Scientist: A leucine sits just ahead of a phenylalanine and a proline, forming a hydrophobic stretch of loop on our target, ferrous iron transport protein A. The binder is an antibody Fv, numbered sequentially along each chain.

The target is: MVSNDLSGIAGESLFPLSTAVAGDRLVISALDAGKGLGRRLADLGLPIGTEIEVVHRQHGGRLVVARDASRVALGASMTRKIMVRRSNGAGTGETTE

The starting design is: VH: EVQLQESGPSLVKPSQTLSLTCSVTGDSLYNDYFSWIRKFPGNKLEYMGYIDLRGDTYYHPSLKSRISITRDTSKNQHYLQLSSVTTEDTATYYCANLIRGYWGEGTLVTVSA VL: DIVLTQSPATLSVTPGDSVSLSCRASQSIRIHLHWYQQKSHESPRLLIKYIDMQASGIPSRFSGSGSGTDFTLSINSVETEDFGMYFCQQDYNGSSTFGGGTKLEIK

The predicted pose of the binder on its target:
């Protein structure tokens, strides 16, 4: 069952947070940066492993994300370096039809 | 900055196992994916596989029966083993962190009787 | 496997020309398309990631565009240091493949 192994773990693609859209539920998974960004994110309550929702996009690639009841505005330079994947819940992408 | 350096034998005989080491300096354990890529004579690049920070691996299907990628996080090293080599495995071998775009210098491995 | 087809195989240009290099994927790879430059006897150098995000330290004359299956690397006003091989690379769905390359050479 070689192909099935790829769809679960290795098939979850990382992408920059800067490309996410409002309503996306994401997990902060990696950083395209050194340790300094990791510390800044932890200070903002957004360490690697945190699940977030994109609340809305602002001009220039800025995003507002939510973690539980807290909202955090992230600048474009940060969102380009924060690598995310979609949450592994069945609700990703909505089941609308 | 991050530096990656491949090391290992430059000459391997057919049917033997090719073993290479990638040493990583100047980076943290949370640079997620370390990959092995090779460049054949004629400038063709072939992706071989990766290992992530959890130790999970992916191998290109054409190599799956012969390849093993492992790591030692305490040494910041990643390892490639390719068994049952033939002259068609002659290539320059690179380790890389493709998320950050860092590549090692590459090491030429010649498979010859 | 996802096949990346690069065209043309060779581009012969004069410094100062502007050029575009094509990469086509055999299926949609969403935004997971990256561009590398490789000069003789050097390691590949990341130029563009995720279609259009310029990598750190890369001159602004390099830009990327495209979506889904059709992608383009543009070099505005080629400089003598730009000659060499250019590869596209995808990392969608846990697999990664490279295109066959485009050689940019002096006319």
């Amino acid at each position: 069952m070689v192909s099935n192994d790829l769809s679960g773990i290795a098939g979850e693609s990382l992408f920059p947070l800067s490309t996410a859209v409002a309503g996306d539920r994401l997990v902060i998974s990696a950083l395209d940066a050194g340790k300094g960004l990791g510390r800044r994110l932890a200070d903002l309550g957004l360490p690697i492993g945190t699940e977030i929702e994109v609340v809305h996009r602002q001009h220039g690639g800025r995003l507002v994300v939510a973690r539980d009841a807290s909202r955090v505005a992230l600048g474009a330079s940060m969102t380009r370096k924060i690598m995310v994947r979609r949450s592994n819940g069945a609700g990703t992408g909505e089941t609308t039809e | 900055e991050v530096q990656l350096q491949e090391s290992g034998p430059s000459l391997v005989k057919p049917s033997q196992t090719l073993s290479l080491t990638c040493s990583v300096t100047g980076d943290s354990l949370y640079n997620d994916y370390f990959s092995w890529i090779r460049k054949f004579p004629g400038n063709k690049l072939e992706y071989m596989g990766y290992i992530d920070l959890r130790g999970d691996t992916y191998y290109h299907p054409s190599l799956k029966s012969r390849i093993s990628i492992t790591r030692d996080t305490s040494k910041n090293q990643h390892y490639l083993q390719l068994s049952s080599v033939t002259t068609e495995d002659t290539a320059t071998y690179y380790c890389a962190n493709l998320i950050r775009g860092y590549w090692g210098e590459g090491t030429l491995v010649t498979v010859s009787a | 496997d996802i096949v990346l087809t690069q065209s043309p195989a060779t581009l012969s240009v004069t410094p100062g020309d502007s050029v575009s290099l094509s990469c086509r994927a055999s299926q949609s790879i969403r935004i997971h398309l990256h561009w590398y430059q490789q000069k003789s006897h050097e390691s590949p150098r990341l130029l563009i990631k995720y279609i259009d995000m310029q990598a750190s330290g890369i001159p602004s004359r390099f830009s990327g565009s495209g979506s889904g299956t059709d992608f383009t690397l543009s070099i505005n006003s080629v400089e003598t240091e730009d000659f060499g091989m250019y590869f596209c690379q995808q990392d969608y769905n846990g697999s990664s493949t490279f295109g066959g390359g485009t050689k940019l050479e002096i006319k």

How do they meet?

Colleague: Every structure and binding effect we discuss is computed, and none is measured. Light-chain Tyr50 hydrogen-bonds to the backbone of that leucine, target Leu14, and rests against target Phe15, Pro16 and Met83. Heavy-chain Tyr33 also contacts the leucine, while light-chain Lys49 forms a salt bridge with target Asp32.

Scientist: Heavy-chain Asp56, in CDR-H2, grazes target Ile9. What does D56K do?

Colleague: It is predicted to strengthen binding, so this mutant becomes the current lead. The pose shifts, bringing both the lysine and heavy-chain Asp52 near target Glu12. The lysine's contact is light, but a positive charge probably suits that acidic neighborhood.

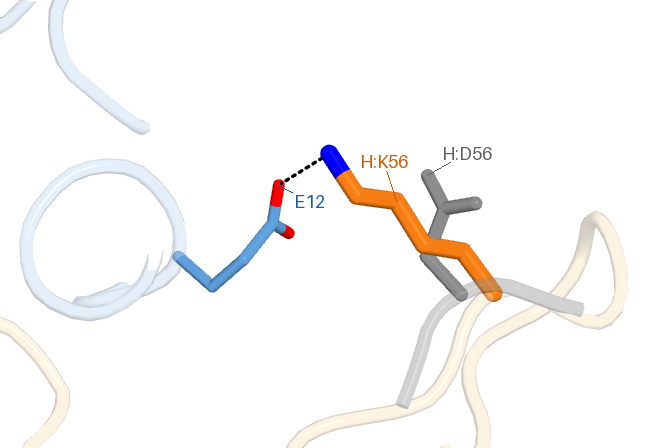
Heavy-chain D56K beside target Glu12, with the old side chain gray, the new one orange and target residues blue. In every panel, a dashed line is a polar contact in that particular model; the text counts only contacts that most of the models share.

Scientist: What about light-chain Y50L with Y92R? Tyr50 holds the target's hydrophobic loop from CDR-L2, and Tyr92 in CDR-L3 brushes target Ser13.

Colleague: Predicted affinity is far lower, and no reliable pose emerges. Leucine lacks tyrosine's ring and hydroxyl, a plausible cost, although the arginine may contribute.

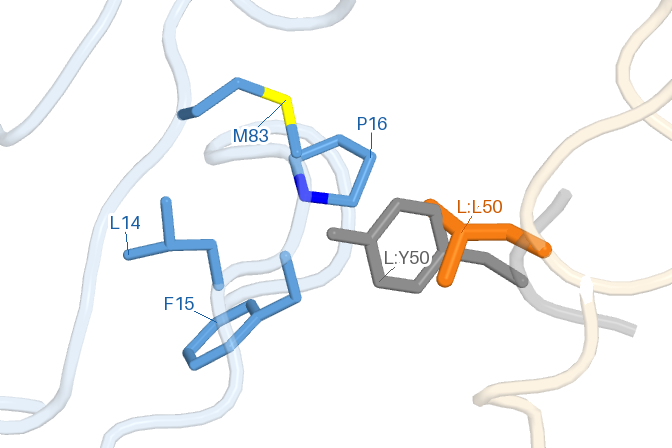
Light-chain Y50L with target Leu14, Phe15, Pro16 and Met83.

Scientist: Heavy-chain Tyr50 hydrogen-bonds to target Glu12's backbone, and Ile99 in CDR-H3 lies against target Leu14 and Asp32. How do heavy-chain Y50D and I99F fare?

Colleague: This mutant is much less likely to bind, by the model, and its placement is uncertain. Aspartate might repel target Glu12, or phenylalanine might fit poorly.

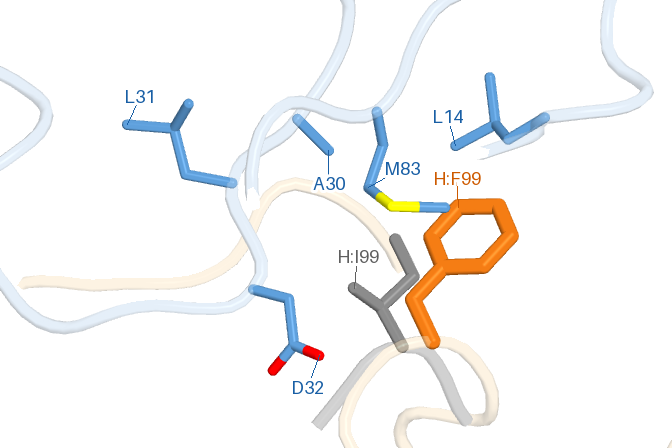
Heavy-chain I99F with target Leu14, Asp32 and Met83.

Scientist: Suppose that isoleucine changes through heavy-chain I99K, alongside light-chain R30Y, which removes a CDR-L1 positive charge near target Arg86.

Colleague: The pair is predicted to weaken binding greatly, leaving no dependable pose. Burying lysine beside target Leu14 could outweigh any relief from repulsion.

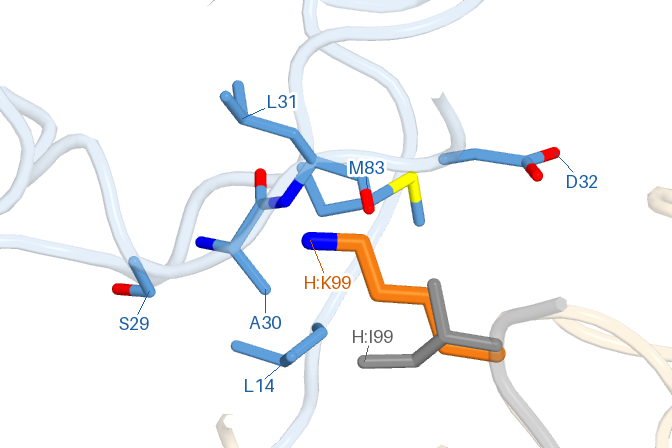
Heavy-chain I99K with target Leu14, Ala30 and Asp32.

Scientist: Heavy-chain Tyr33, in CDR-H1, sits against target Leu14 and Ala30. What happens with Y33R?

Colleague: Predicted affinity is about the same, so the current lead stays. Arginine still touches target Leu14 and hydrogen-bonds to target Glu12's backbone, but heavy-chain Ile99 loses the leucine as the pose moves. Gain and loss may cancel.

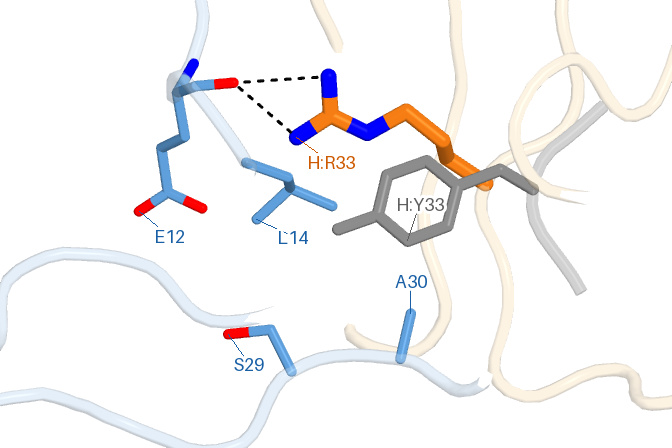
Heavy-chain Y33R with target Glu12, Leu14 and Ala30.

Scientist: And light-chain R30K with Y50Q, changing the arginine near target Arg86 and the tyrosine on the hydrophobic loop?

Colleague: That is expected to be a weaker binder. The lysine finds no steady partner. In a shifted pose, glutamine keeps target Pro16 and hydrogen-bonds to target Arg80, but gives up Leu14, Phe15 and Met83 on the target. New heavy-chain contacts apparently cannot compensate.

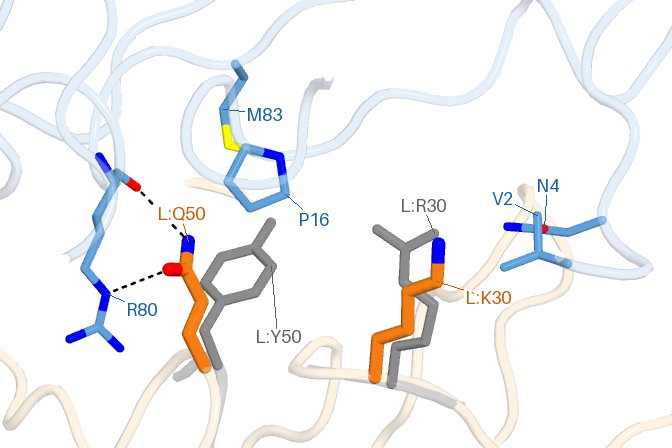
Light-chain Y50Q and R30K with target Pro16, Arg80 and Met83.

Scientist: Heavy-chain I99L reshapes the residue against target Leu14 and Asp32, while light-chain Y92D replaces a faint contact with target Ser13. The result?

Colleague: Predicted affinity is lower. The binder moves, with the new leucine meeting target Met83 instead. The aspartate's backbone hydrogen-bonds to target Ser13, while light-chain His32 loses its bond there. Isoleucine's branching may matter, but neither mutation is isolated.

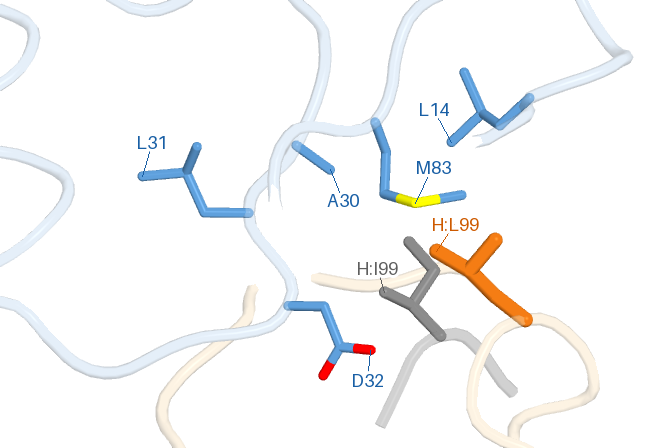
Heavy-chain I99L with target Leu14, Asp32 and Met83.

Scientist: Consider heavy-chain Y50L and Y58F in CDR-H2. The first tyrosine bonds to target Glu12's backbone, and the second skims target Ile9.

Colleague: Predicted binding is essentially unchanged, and neither is kept. Both new residues lack steady contacts, while the shifted pose brings heavy-chain Tyr30 onto target Leu31. That backbone bond seems dispensable here.

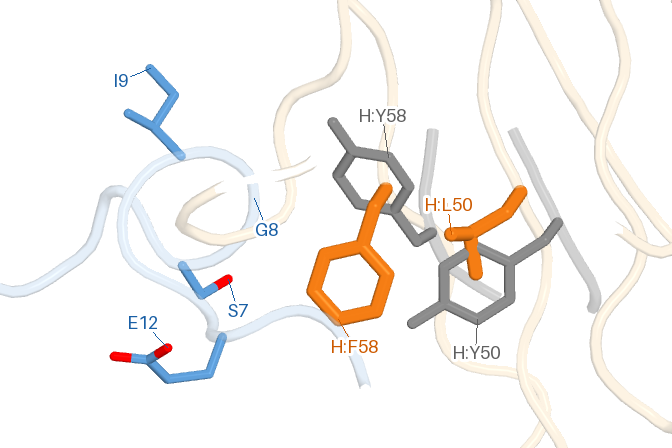
Heavy-chain Y58F and Y50L with target Ile9 and Glu12.

Scientist: What of heavy-chain Y33N with L53D? The tyrosine covers target Leu14 and Ala30, and the CDR-H2 leucine just reaches target Ser29 and Ile48.

Colleague: A much weaker binder is expected, with no trustworthy pose. Small polar side chains may leave those largely nonpolar surfaces poorly covered.

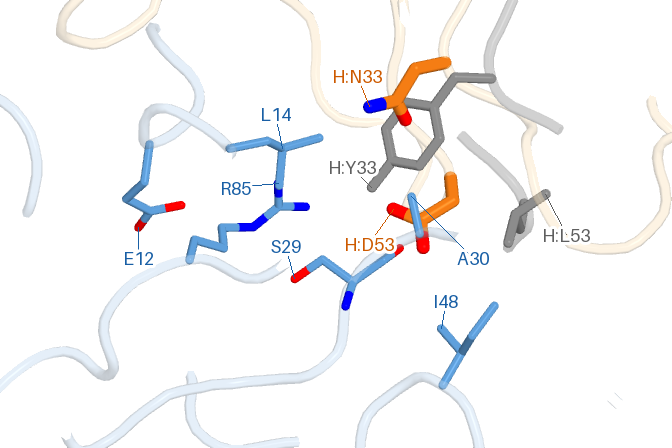
Heavy-chain Y33N and L53D with target Leu14, Ser29, Ala30 and Ile48.

Scientist: Light-chain Ile31 touches target Thr19, and Lys49, in the light-chain framework, pairs with target Asp32. What follows from I31L and K49T?

Colleague: Predicted affinity falls sharply, and the model cannot place the binder securely. Threonine cannot form the salt bridge, which is the likelier cause, though unproven.

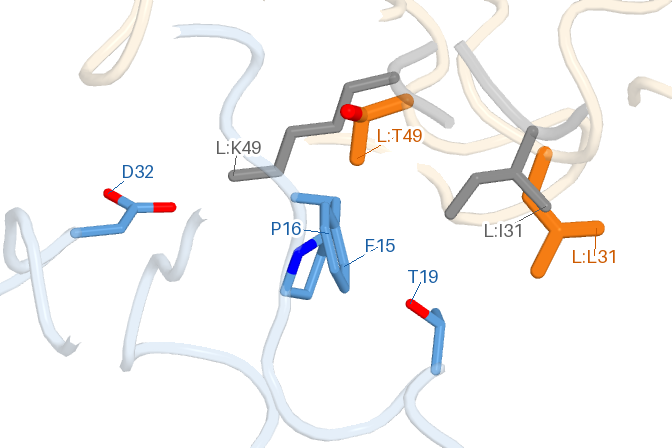
Light-chain I31L and K49T with target Thr19 and Asp32.

Scientist: Heavy-chain R54A removes a positive charge near target Arg85. Light-chain H32F replaces a histidine that hydrogen-bonds to target Ser13 and touches target Phe15. Together?

Colleague: The mutant is about as likely to bind, by the model, so the current lead stands. Alanine makes no lasting contact, while phenylalanine meets target Ile9, Ser13 and Phe15. The pose shifts, easing like-charge contacts and letting light-chain Arg30 bond to the target backbone. These apparent gains leave the tie unexplained.

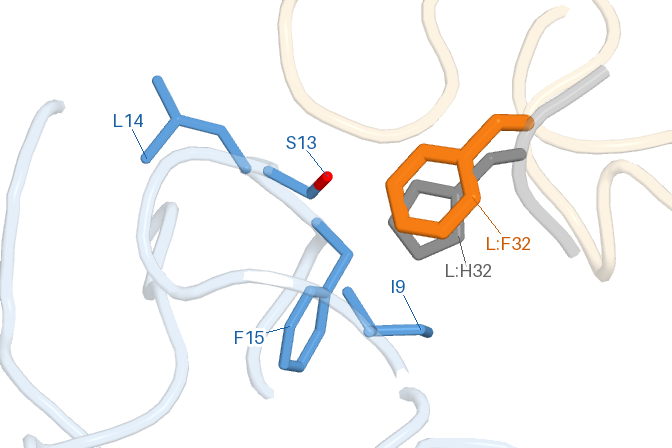
Light-chain H32F with target Ile9, Ser13 and Phe15.

Scientist: How about heavy-chain Y58I and I99H, where the tyrosine grazes target Ile9 and the isoleucine contacts target Leu14 and Asp32?

Colleague: Predicted affinity holds level, and neither carries forward. Histidine lies against target Leu14 and Ala30 and hydrogen-bonds to target Asp32, so it may suit this mixed surface. The new isoleucine brushes target Glu12, and light-chain His32 loses its bond to target Ser13.

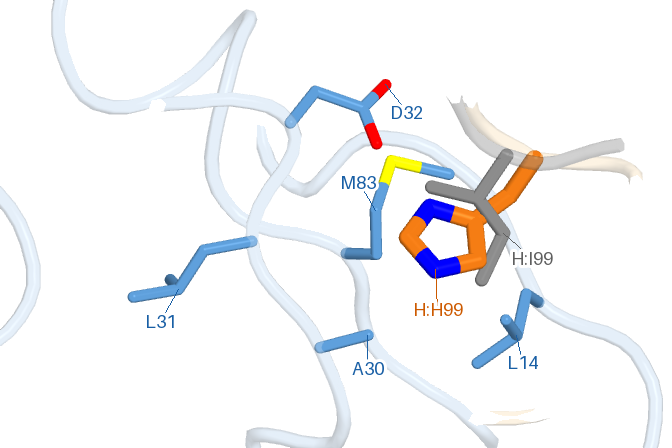
Heavy-chain I99H with target Leu14, Ala30 and Asp32.

Scientist: Take heavy-chain Y33K and Y50W, replacing the ring on target Leu14 and Ala30 and the one bonded to target Glu12.

Colleague: They are predicted to weaken binding severely, with no convincing pose. Since arginine and leucine are tolerated at these respective positions, losing tyrosine seems an incomplete explanation. Tryptophan may crowd the site, or lysine may miss arginine's flat, hydrogen-bonding tip.

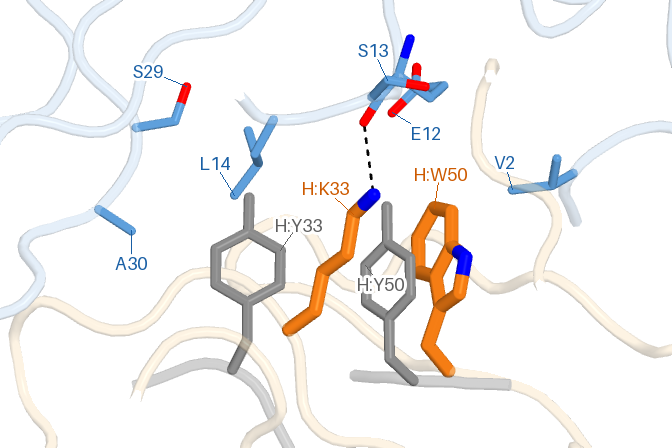
Heavy-chain Y33K and Y50W with target Glu12, Leu14 and Ala30.

Scientist: Light-chain His32 and the backbone of light-chain Asn93 both hydrogen-bond to target Ser13. They also touch target Phe15 and Ala10, respectively. What do H32I and N93F do?

Colleague: By the model, binding is far less likely, and the pose is unresolved. Other mutants lose the histidine's bond without penalty, so poor fit of either new side chain may matter more.

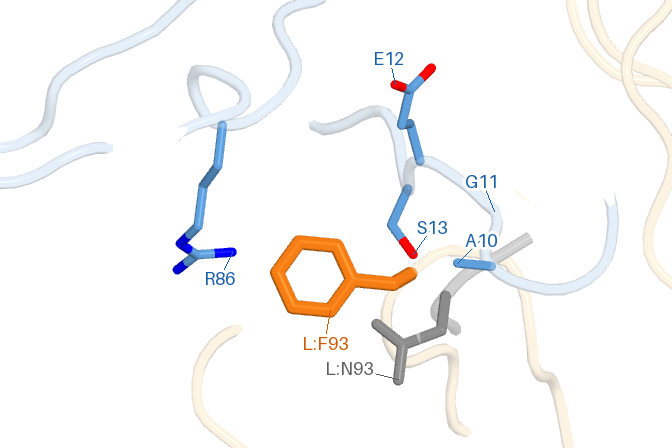
Light-chain N93F with target Ala10 and Ser13.

Scientist: Now heavy-chain L53Y with light-chain D91S. The leucine skims target Ser29 and Ile48, and the CDR-L3 aspartate's backbone bonds to target Ser13.

Colleague: This is expected to be a stronger binder, and both mutations join D56K in the current lead. The pose adjusts, settling tyrosine against target Ser29, Ile48 and Gly49, and heavy-chain Ile99 against target Ala30. The new serine only brushes target Ser13, which also loses its bond to light-chain His32. The ring's broader coverage plausibly helps, but the credit belongs to the pair.

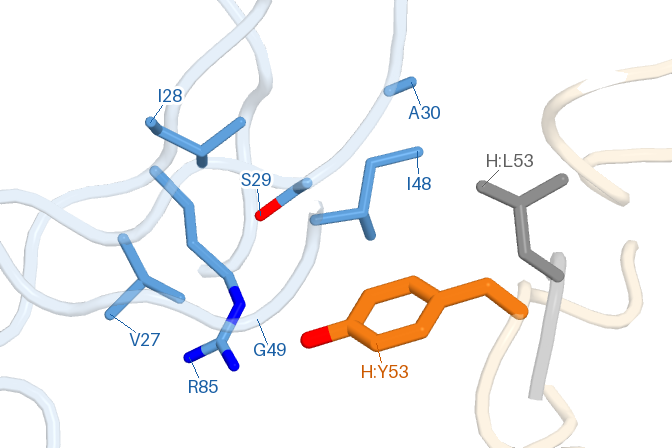
Heavy-chain L53Y with target Ser29, Ile48 and Gly49.

Scientist: Heavy-chain Ser28, in CDR-H1, lightly touches target Gly34 and Lys35, and heavy-chain Ile99 now rests on target Ala30 and Asp32. What about S28D with I99M?

Colleague: Predicted affinity is much lower. Aspartate only grazes target Lys35, while methionine reaches target Leu14, Ala30 and Met83. Heavy-chain Tyr33 gains a hydrogen bond to target Glu12, but heavy-chain Lys56 loses a salt bridge there, and light-chain Tyr50 loses target Met83. Methionine may gain contacts at its neighbors' expense, though the aspartate could share the blame.

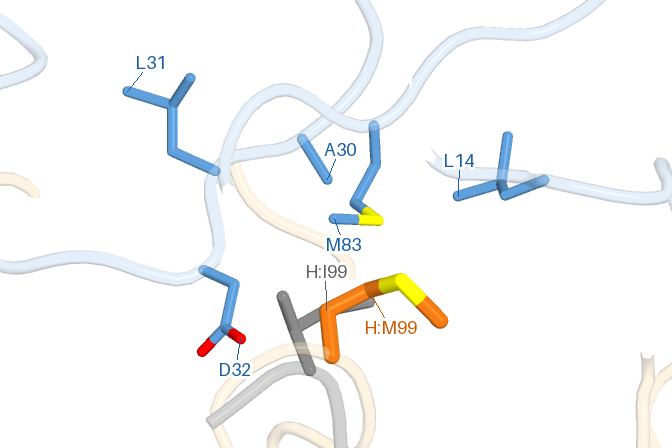
Heavy-chain I99M with target Leu14, Ala30 and Met83.

Scientist: And heavy-chain F34Q with light-chain Y92L? The CDR-H1 phenylalanine has no steady target contact, and the tyrosine just reaches target Ser13.

Colleague: Together they are predicted to strengthen binding, and both enter the current lead. The pose shifts, yet glutamine has no stable target partner and leucine only grazes target Ser13. The contacts do not explain the gain.

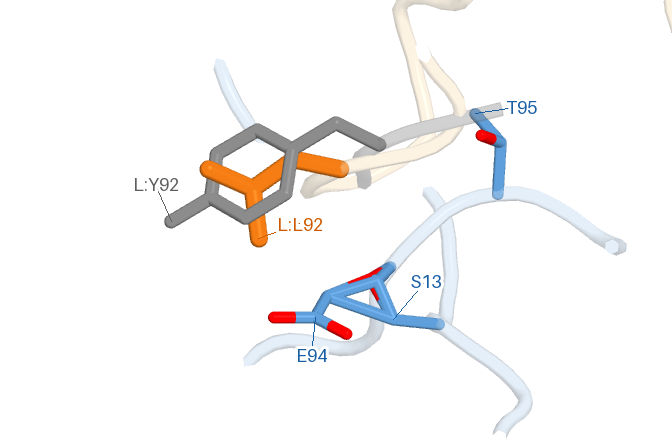
Light-chain Y92L with target Ser13, Glu94 and Thr95.

Scientist: What does light-chain N93T do alone, given the asparagine's backbone bond to target Ser13?

Colleague: A weaker binder is expected. Threonine loses that bond and merely brushes target Ala10. As the pose moves, light-chain His32 regains its bond to target Ser13, but heavy-chain Tyr33 leaves target Ser29. A side-chain change can plausibly disturb how the backbone meets its partner.

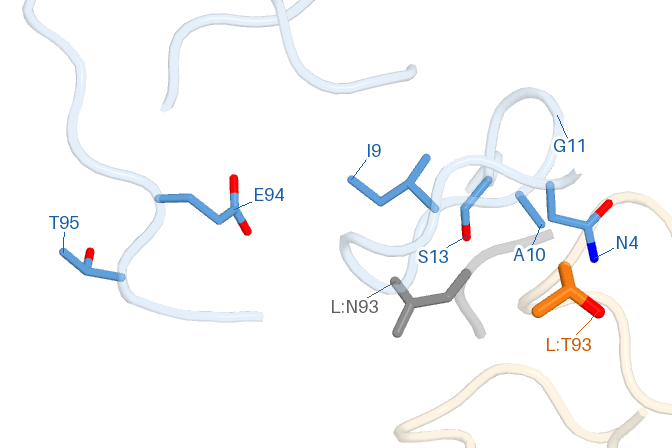
Light-chain N93T with target Ala10 and Ser13.

Scientist: Which design comes out best overall?

Colleague: The one carrying heavy-chain F34Q, L53Y and D56K with light-chain D91S and Y92L. Its predicted affinity is far higher than the starting design's, and its interface is modelled with confidence.

Its sequence is: VH: EVQLQESGPSLVKPSQTLSLTCSVTGDSLYNDYQSWIRKFPGNKLEYMGYIDYRGKTYYHPSLKSRISITRDTSKNQHYLQLSSVTTEDTATYYCANLIRGYWGEGTLVTVSA VL: DIVLTQSPATLSVTPGDSVSLSCRASQSIRIHLHWYQQKSHESPRLLIKYIDMQASGIPSRFSGSGSGTDFTLSINSVETEDFGMYFCQQSLNGSSTFGGGTKLEIK

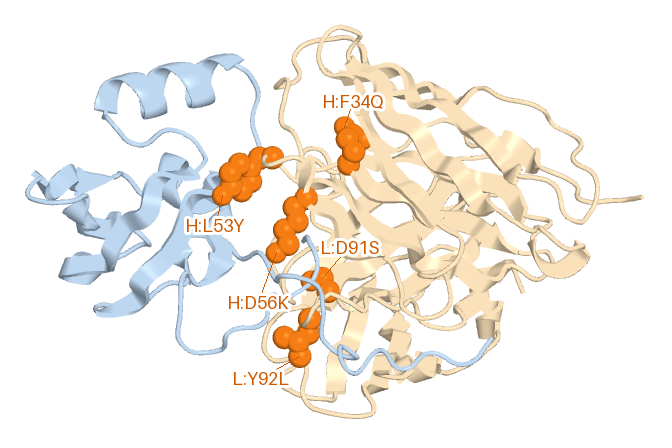
The final complex, with the target pale blue, the binder pale orange and side chains that differ from the start as orange spheres.

Scientist: So what does this target want from a binder?

Colleague: On the light chain, the predictions favor Tyr50, whose ring and hydroxyl suit the target's Leu14 to Pro16 loop and Met83. They also favor a positive Lys49 opposite target Asp32, and Asn93 with its backbone bonded to target Ser13.

On the heavy chain, they favor a broad ring at 53 against target Ser29, Ile48 and Gly49, and lysine over aspartate at 56. Positive charge seems to suit target Glu12, which pairs with heavy-chain Arg54 in the final design. Around target Leu14, heavy-chain position 33 accepts tyrosine or arginine, and 99 accepts isoleucine or histidine.

They disfavor mutants that remove light-chain Tyr50, Lys49 or Asn93, put aspartate at heavy-chain 50 or 53, or put phenylalanine, lysine, leucine or methionine at heavy-chain 99. Most of that evidence comes from paired mutations, so the individual preferences remain inferences.